Side-chain replacements in an antibody Fv against NapD

The target is the bacterial periplasmic nitrate reductase chaperone NapD, with the sequence: MIIASGHIELNTEDDMNRVLEELKRRNVEVPFYSSGKILYVVEGESERQVKIVIEKLREIEGVREVFLSYYSLDGADKGEDFEI

The starting Fv, numbered sequentially along its heavy (H:) and light (L:) chains, with target residues left unprefixed, is: VH: QVQLTESGPGLVAPSQSLSITCTVSGFSLTIYTVHWVRQPPGKGLEWLVVIIANGETYYNSALKSRLSISKDNSKSQVFLKMNSLQTDDTAMYYCARLGNPAYWGQGTTLTVSS VL: DIELTQSPATLSVTPGDSVSLSCRASQSVSFYLHWYQQKSHESPRLLIKYADTLASGIPSRFSGSGSGTDFTLSINSVETEDFGMYFCQQSDNGKYTFGGGTKLEIK

In silico complex, binder last:
Amino acid sequence: MIIASGHIELNTEDDMNRVLEELKRRNVEVPFYSSGKILYVVEGESERQVKIVIEKLREIEGVREVFLSYYSLDGADKGEDFEI
Amino acid sequence: QVQLTESGPGLVAPSQSLSITCTVSGFSLTIYTVHWVRQPPGKGLEWLVVIIANGETYYNSALKSRLSISKDNSKSQVFLKMNSLQTDDTAMYYCARLGNPAYWGQGTTLTVSS
Amino acid sequence: DIELTQSPATLSVTPGDSVSLSCRASQSVSFYLHWYQQKSHESPRLLIKYADTLASGIPSRFSGSGSGTDFTLSINSVETEDFGMYFCQQSDNGKYTFGGGTKLEIK
Repeated sequence: MIIASGHIELNTEDDMNRVLEELKRRNVEVPFYSSGKILYVVEGESERQVKIVIEKLREIEGVREVFLSYYSLDGADKGEDFEI
Repeated sequence: QVQLTESGPGLVAPSQSLSITCTVSGFSLTIYTVHWVRQPPGKGLEWLVVIIANGETYYNSALKSRLSISKDNSKSQVFLKMNSLQTDDTAMYYCARLGNPAYWGQGTTLTVSS
Repeated sequence: DIELTQSPATLSVTPGDSVSLSCRASQSVSFYLHWYQQKSHESPRLLIKYADTLASGIPSRFSGSGSGTDFTLSINSVETEDFGMYFCQQSDNGKYTFGGGTKLEIK
């Protein structure tokens, strides 16, 4: 299992509901969102699957930028370098 | 297996401070968000505070002046502090990862009494 | 802050009855409304996520509906293990709120 997490910055706060609905449709976990920022967690069976999901997030209308904060290859959450 | 465990003082006198620790396992605090929620005896759930993966914090507005939350990612611990305790702060205190799926600790009881 | 109002406060039913529990938000929370069950002396258990999505391991007799301000949890053919407290919870804009709860009790 591969786990990746990060956040999405929106063009404006008005885009929040549209983007959240699209993330729900894509089965992307959203542990938290506030004021034009959306945290996401993506799980997949392969690195390629996870990377494709994350790349596709940039295509959602209203998304300014997608940041990757953490990435794990074996499903173990180690708290790696990304957080610093 | 995802697990959260609360550890606190049990009994505290009025006007003192609460300090409780949530120790997590099976997930990283660098990825997931942790909340504190309390439940007075026989009453409903009250959300207190959240600390998100990047360390930002959001507080229940009514309690913000008395609450603080912090974490140590390397120790897998989240810390809650509440100042100026009164008897109506008596409750079960839970830490939780609220989302999909949701995980709750078993809770730790705080009694505020002389 | 967003308030969640649950009704009724208490619902007395016989096993086998079908019931609906209501949660109303003071302002729109879109679909970011979740339902929890809490039995005596236990931590809450997630039943429904994002208004209508059944959580893993939850029996299909539970279902959720609604969006915006009006939400419903439905239990088709209540079983004896279903008695207890039910809470709705919203997660809009970084601030979280629980409703006051509905007690489901045996008639």

All structures and outcomes here are computed by a prediction model, not measured, and real binding may differ.

The first variant combines H:F27H and H:Y32L in CDR-H1 with H:Y58N in CDR-H2, and is predicted to bind more weakly than the starting design, which remains the reference. H:F27 has no steady target contact, but H:Y32 rests on V41 and H:Y58 on F32 and S34. Losing these aromatic surfaces may be costly, although the variant cannot be placed reliably enough to tell.

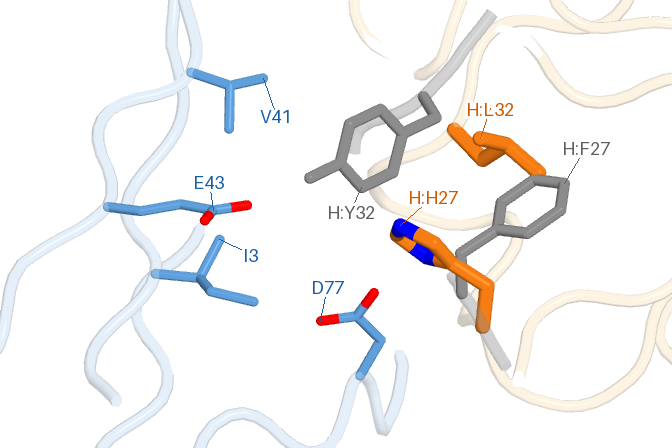
H:Y32L and H:F27H are overlaid on the reference pose near I3, V41, E43 and D77, with old side chains gray, new ones orange and target residues blue. Each close-up shows one of several predicted models, with close polar atoms joined by dashes; a bond that most other predictions lack is treated as absent in the text.

With H:Y58T and the CDR-L1 replacements L:S30Y and L:F31K, the modelled interface deteriorates sharply. In the reference, L:S30 only grazes N17 and E21, while L:F31 lies against L20, E21 and K24 on a target helix. Lysine would trade that ring for a positive charge near K24, and H:Y58 loses its ring too. No dependable pose emerges to test either explanation.

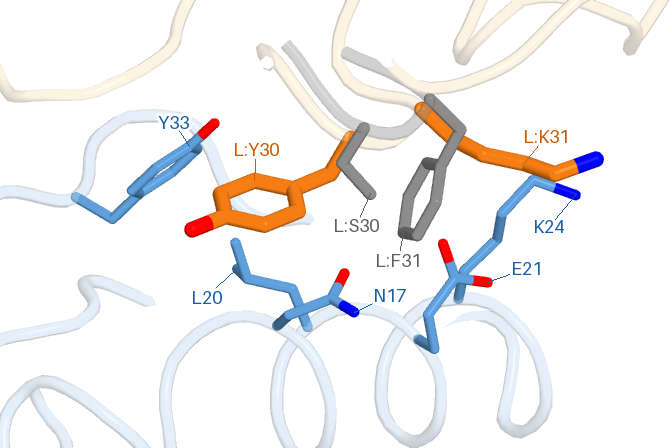
L:F31K and L:S30Y are shown with N17, L20, E21, K24 and Y33.

A variant carrying H:I31V, L:Y32L and L:S91E is predicted to bind much more tightly. In CDR-H1, the shorter valine keeps isoleucine's contacts with V41 and Y70 but no longer packs on S5. In CDR-L1, leucine covers L20 and Y33 as tyrosine did. In CDR-L3, glutamate retains the backbone hydrogen bond to Y33 and adds packing against it, while L:Y96 loses its hydrogen bond to the P31 backbone. A snugger fit around Y33 is plausible, but no single replacement can be credited. All three are carried forward in the new reference.

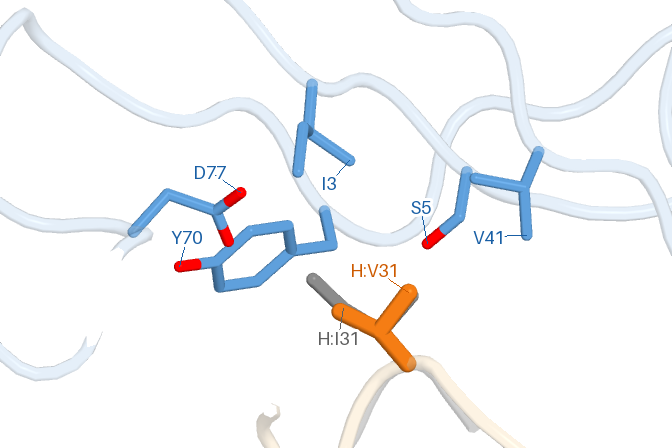
H:I31V is shown with I3, S5, V41, Y70 and D77.

Combining H:N54L, H:N100Q and L:L32W gives a far poorer predicted binder. The CDR-H2 leucine only brushes H7, K37 and L39, and the CDR-H3 glutamine gives up a faint contact with E29. Tryptophan still lies on L20 and Y33, but neighboring L:F31 loses its hold on L20. The large ring may crowd this patch, though its effect is not isolated.

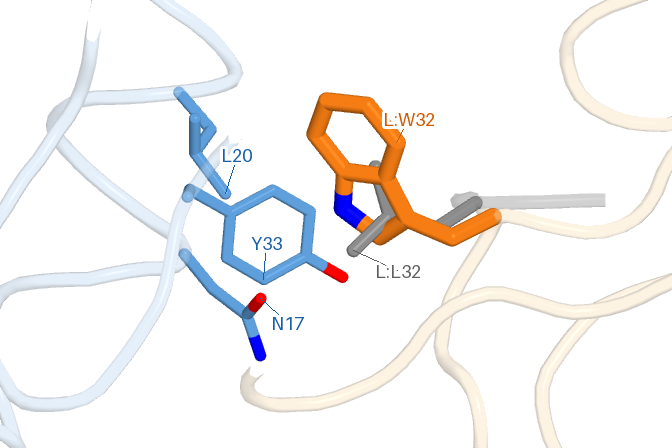
L:L32W is shown with N17, L20 and Y33.

The next variant introduces L:L32R, L:N93S and L:G94F, and is predicted to bind much more weakly. Arginine keeps the packing on L20 and Y33 and adds a hydrogen bond to N17. In CDR-L3, however, serine loses the hydrogen bonds that L:N93 makes to S34 and the S35 backbone. Phenylalanine settles on S34 and S35 but gives up the backbone-to-backbone bond between L:G94 and Y33. The new contacts seem a poor exchange for this polar network.

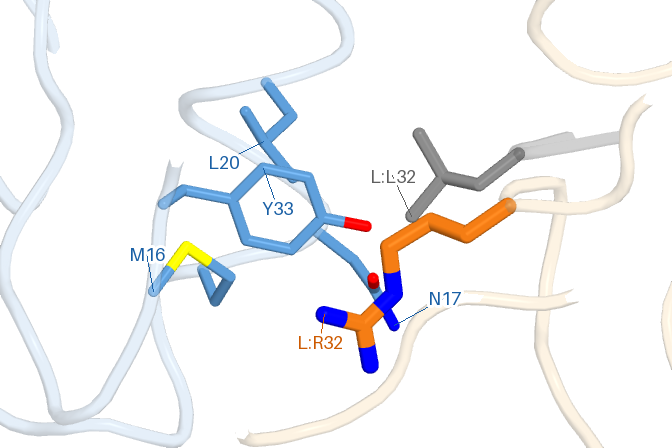
L:L32R is shown with M16, N17, L20 and Y33.

With H:G99S alone, in CDR-H3, the modelled interface improves. Serine touches E29 as lightly as glycine does, so direct contact does not explain the gain. Elsewhere, L:N93 gains a backbone hydrogen bond to Y33. Serine is less flexible than glycine and may steady the loop. This variant becomes the reference.

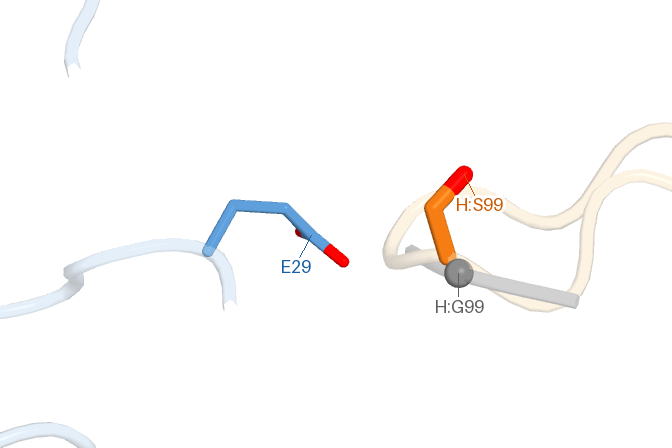
H:G99S is shown beside E29.

H:V31S makes the Fv a much poorer predicted binder. The reference valine sits against V41 on a target strand, whereas the serine variant has no reliable placement. A small polar side chain probably cannot supply the nonpolar contact this site favors.

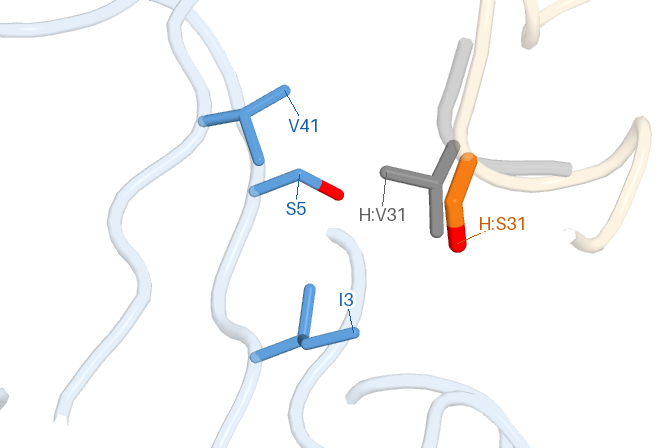
H:V31S is overlaid on the reference pose near I3, S5 and V41.

H:S99T leaves predicted binding essentially unchanged. With its extra methyl group, threonine packs against E29, which serine only grazes. The fuller contact brings no clear benefit, and the reference keeps serine.

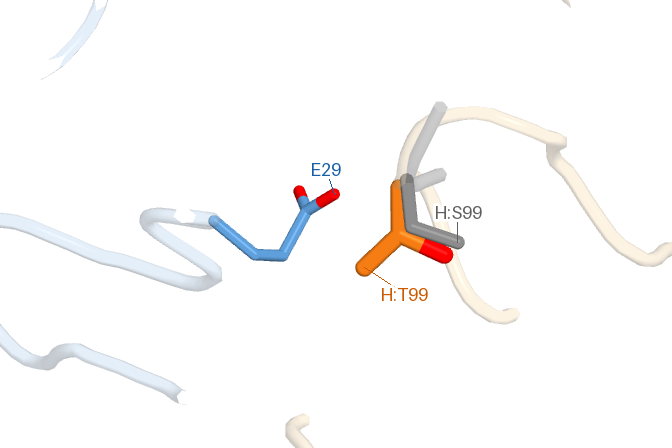
H:S99T is shown beside E29.

When H:N54D, H:S99G and L:S30G are made together, the modelled interface deteriorates. Aspartate forms a salt bridge with K37, where asparagine has no steady contact. Meanwhile, glycine at L:30 loses a light touch on N17, and glycine at H:99 undoes the earlier favorable replacement. That reversal may account for some of the decline, and the salt bridge does not rescue the combination.

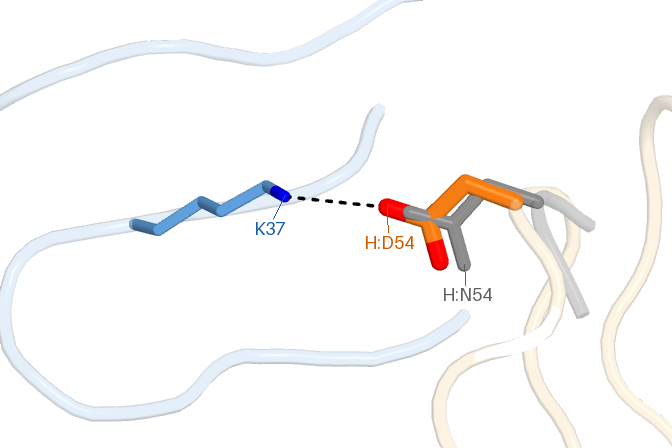
H:N54D is shown beside K37.

The H:V31L variant is predicted to bind far more weakly. Leucine packs on I3 and Y70 instead of V41. In the other chain, L:N93 loses its backbone bond to Y33 and L:Y96 loses its packing on F32. Being hydrophobic is apparently not enough here. Valine and the original isoleucine both branch next to the backbone and both contact V41, while leucine branches farther out and may shift the whole Fv.

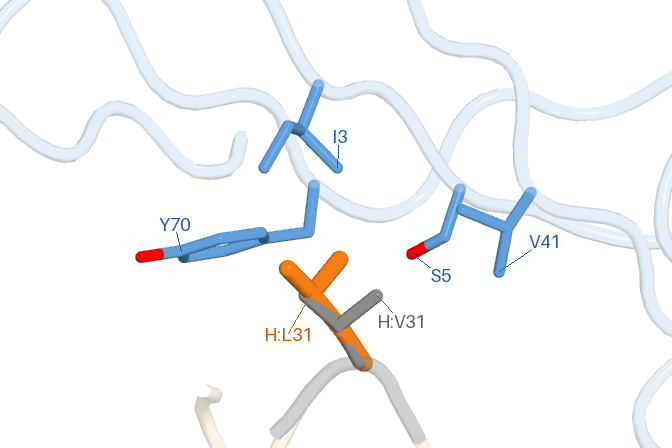
H:V31L is shown with I3, S5, V41 and Y70.

L:G94K, in CDR-L3, yields a far poorer predicted binder. Lysine lies against S34, but the backbone pairing of this position with Y33 disappears, as does the backbone bond from L:N93 to Y33. Phenylalanine here was accompanied by the same loss of pairing. Glycine may permit a close approach or a backbone shape that these larger residues cannot.

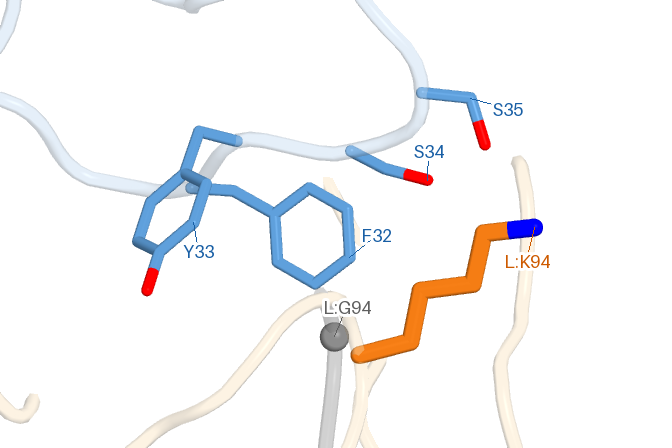
L:G94K is shown with F32, Y33, S34 and S35.

The replacements L:L32I, L:D92T and L:N93R together are predicted to weaken binding. Isoleucine only skims L20 and Y33, where leucine packs, and threonine touches Y33 as faintly as aspartate does. Arginine makes none of asparagine's hydrogen bonds to Y33, S34 and S35, and L:G94 also loses its bond to Y33. H:V31 gains contact with S5, but the loosened light-chain grip probably matters more.

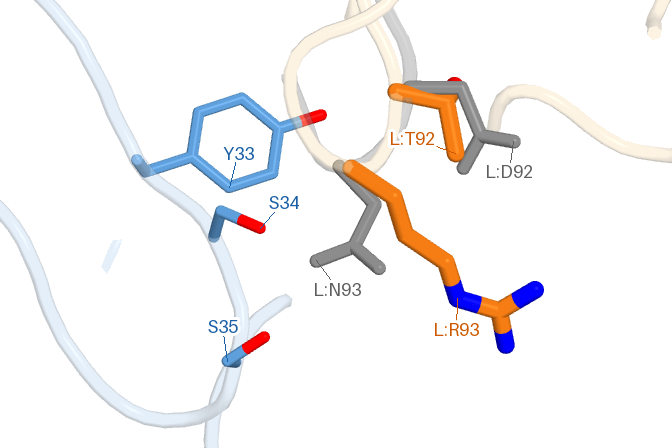
L:N93R and L:D92T are shown with Y33, S34 and S35.

A variant with H:V31W, H:I52V and L:F31N is predicted to bind much more weakly. It puts a bulky ring where valine meets V41, shortens the CDR-H2 side chain that covers F32 and L39, and replaces the ring on L20, E21 and K24 with a small amide. Any of these could hurt, and the pose is too uncertain to separate them.

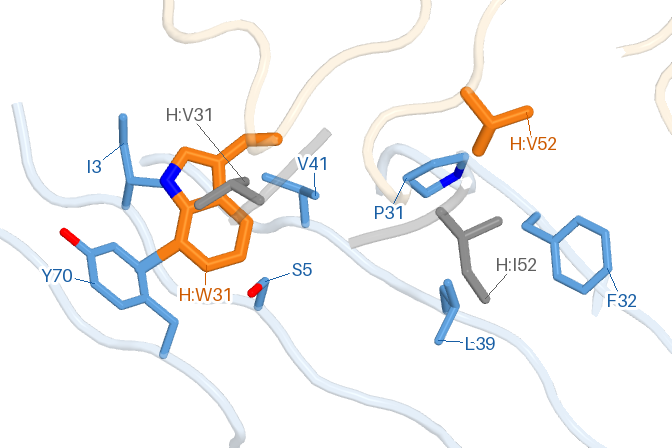
H:V31W and H:I52V are shown with I3, S5, P31, F32, L39, V41 and Y70.

With L:G94L, the modelled interface deteriorates severely. No trustworthy pose shows what becomes of glycine's backbone bond to Y33. Since leucine and lysine each fare badly as single replacements, the likely problem is having a sizeable side chain here, whether charged or nonpolar.

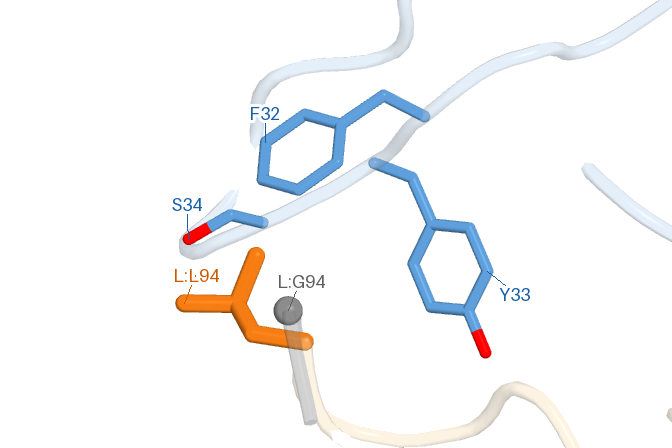
L:G94L is shown with F32, Y33 and S34.

L:T53N, in CDR-L2, makes no clear difference to predicted binding. Threonine and asparagine both only brush K24, which suggests a peripheral position that tolerates either small polar residue. The reference is retained.

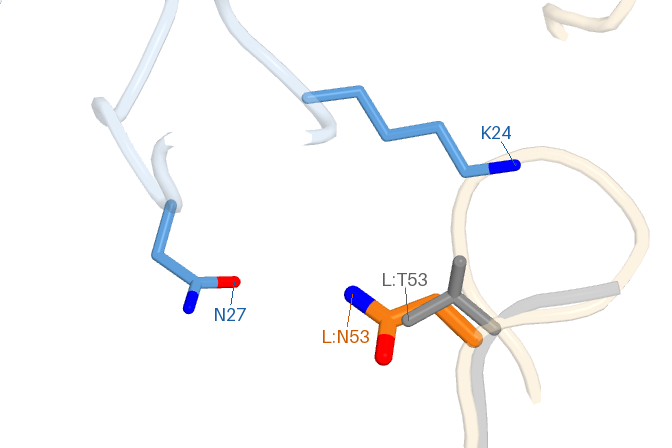
L:T53N is shown with K24 and N27.

H:A53P, in CDR-H2, gives a better predicted binder. Alanine has no steady target contact, whereas the proline ring rests on L39, and H:Y32 gains packing on P31. Proline offers nonpolar surface to a nonpolar residue and may also stiffen the loop in a useful shape. It is carried forward in the reference.

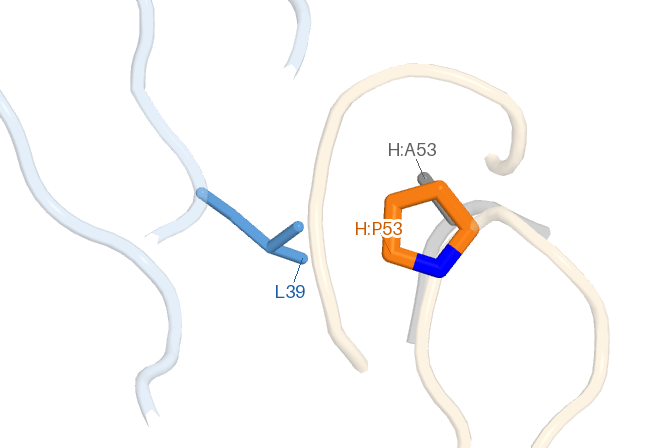
H:A53P is shown beside L39.

The combination of H:T33G, H:S99T and L:D92E is predicted to bind more weakly. In CDR-H1, glycine removes the packing of H:T33 on P31, although the new threonine at H:99 reaches both P31 and E29. Glutamate at L:92 stays marginal to Y33. H:Y58 gains contact with S34, and L:N93 gains a backbone bond to it, but L:N93 loses its packing there and its bonds to Y33 and S35. Because H:S99T alone was neutral in an earlier reference, the other replacements are the likelier causes.

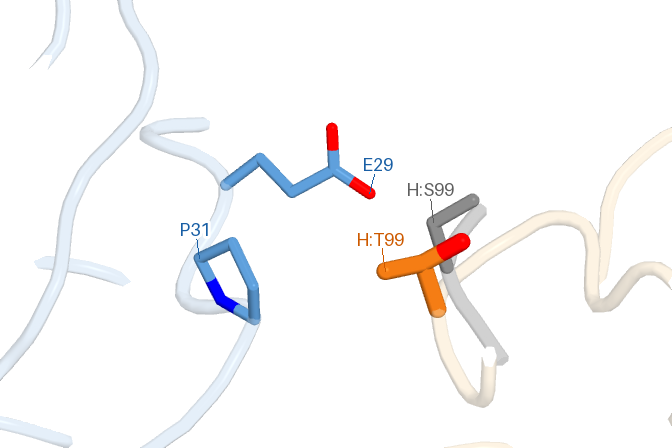
H:S99T is shown with E29 and P31.

Making H:P53W, H:N100D and L:F31I together produces a far poorer predicted binder. Tryptophan replaces the compact proline on L39, aspartate brings a negative charge to a position whose backbone bonds to the acidic E29, and isoleucine removes the ring from the helix contact. Crowding, repulsion and lost packing are all possible, but the variant has no reliable pose to distinguish them.

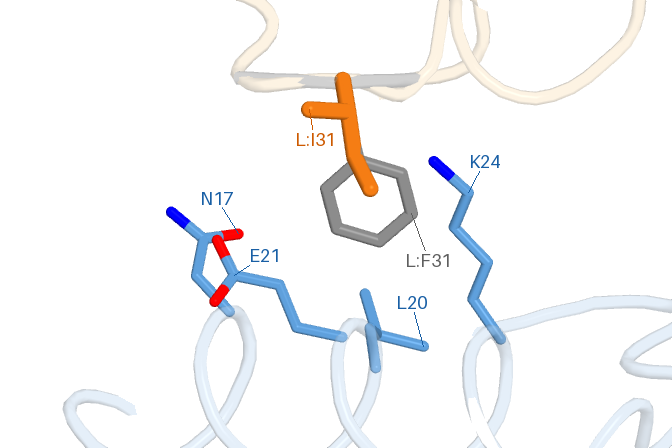
L:F31I is overlaid on the reference pose near N17, L20, E21 and K24.

The best design overall carries H:I31V, H:A53P, H:G99S, L:Y32L and L:S91E. It has a confidently modelled interface and is predicted to bind much more tightly than the starting Fv. Its sequence is: VH: QVQLTESGPGLVAPSQSLSITCTVSGFSLTVYTVHWVRQPPGKGLEWLVVIIPNGETYYNSALKSRLSISKDNSKSQVFLKMNSLQTDDTAMYYCARLSNPAYWGQGTTLTVSS VL: DIELTQSPATLSVTPGDSVSLSCRASQSVSFLLHWYQQKSHESPRLLIKYADTLASGIPSRFSGSGSGTDFTLSINSVETEDFGMYFCQQEDNGKYTFGGGTKLEIK

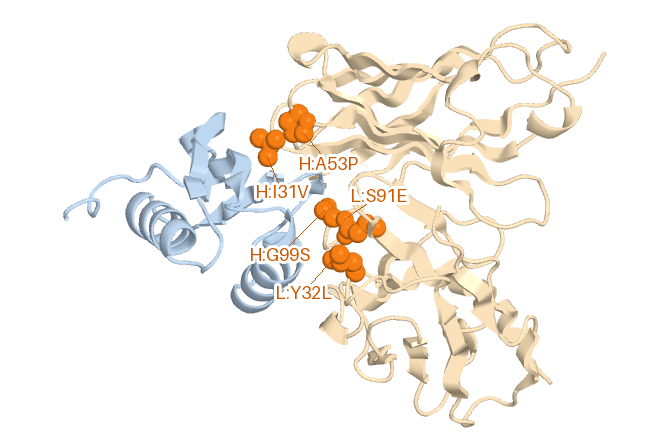
The whole final complex is shown with NapD pale blue, the Fv pale orange and the side chains that differ from the start as orange spheres.

Against NapD, the predictions favor compact, well-fitted nonpolar side chains on the strand residues F32, L39, V41 and Y70. Valine at H:31 covers V41 and Y70, and serine or leucine there is strongly disfavored. Proline at H:53 joins H:I52 on L39. H:V50, H:I52, H:Y58 and L:Y96 surround F32, while H:Y32 and H:T33 cover P31. Near E29, where the H:N100 backbone makes a hydrogen bond, a small hydroxyl-bearing residue is favored over glycine at H:99.

Along Y33 to S35, the predictions favor preserving the hydrogen bonds of CDR-L3. That means glycine at L:94 and, on less direct evidence, asparagine at L:93. Glutamate at L:91 and leucine at L:32 pack on Y33, though their benefit is seen only together with H:I31V. On the helix, L:F31 spans L20, E21 and K24, and K24 is also held by L:Y50 and a salt bridge from L:D52. Every variant lacking the L:F31 ring fares much worse, always alongside other replacements.

The changes to avoid, by these predictions, are large side chains at L:94, polar or ill-fitting ones at H:31, and combinations that strip aromatic contacts or gain a peripheral bond at the expense of the network around Y33.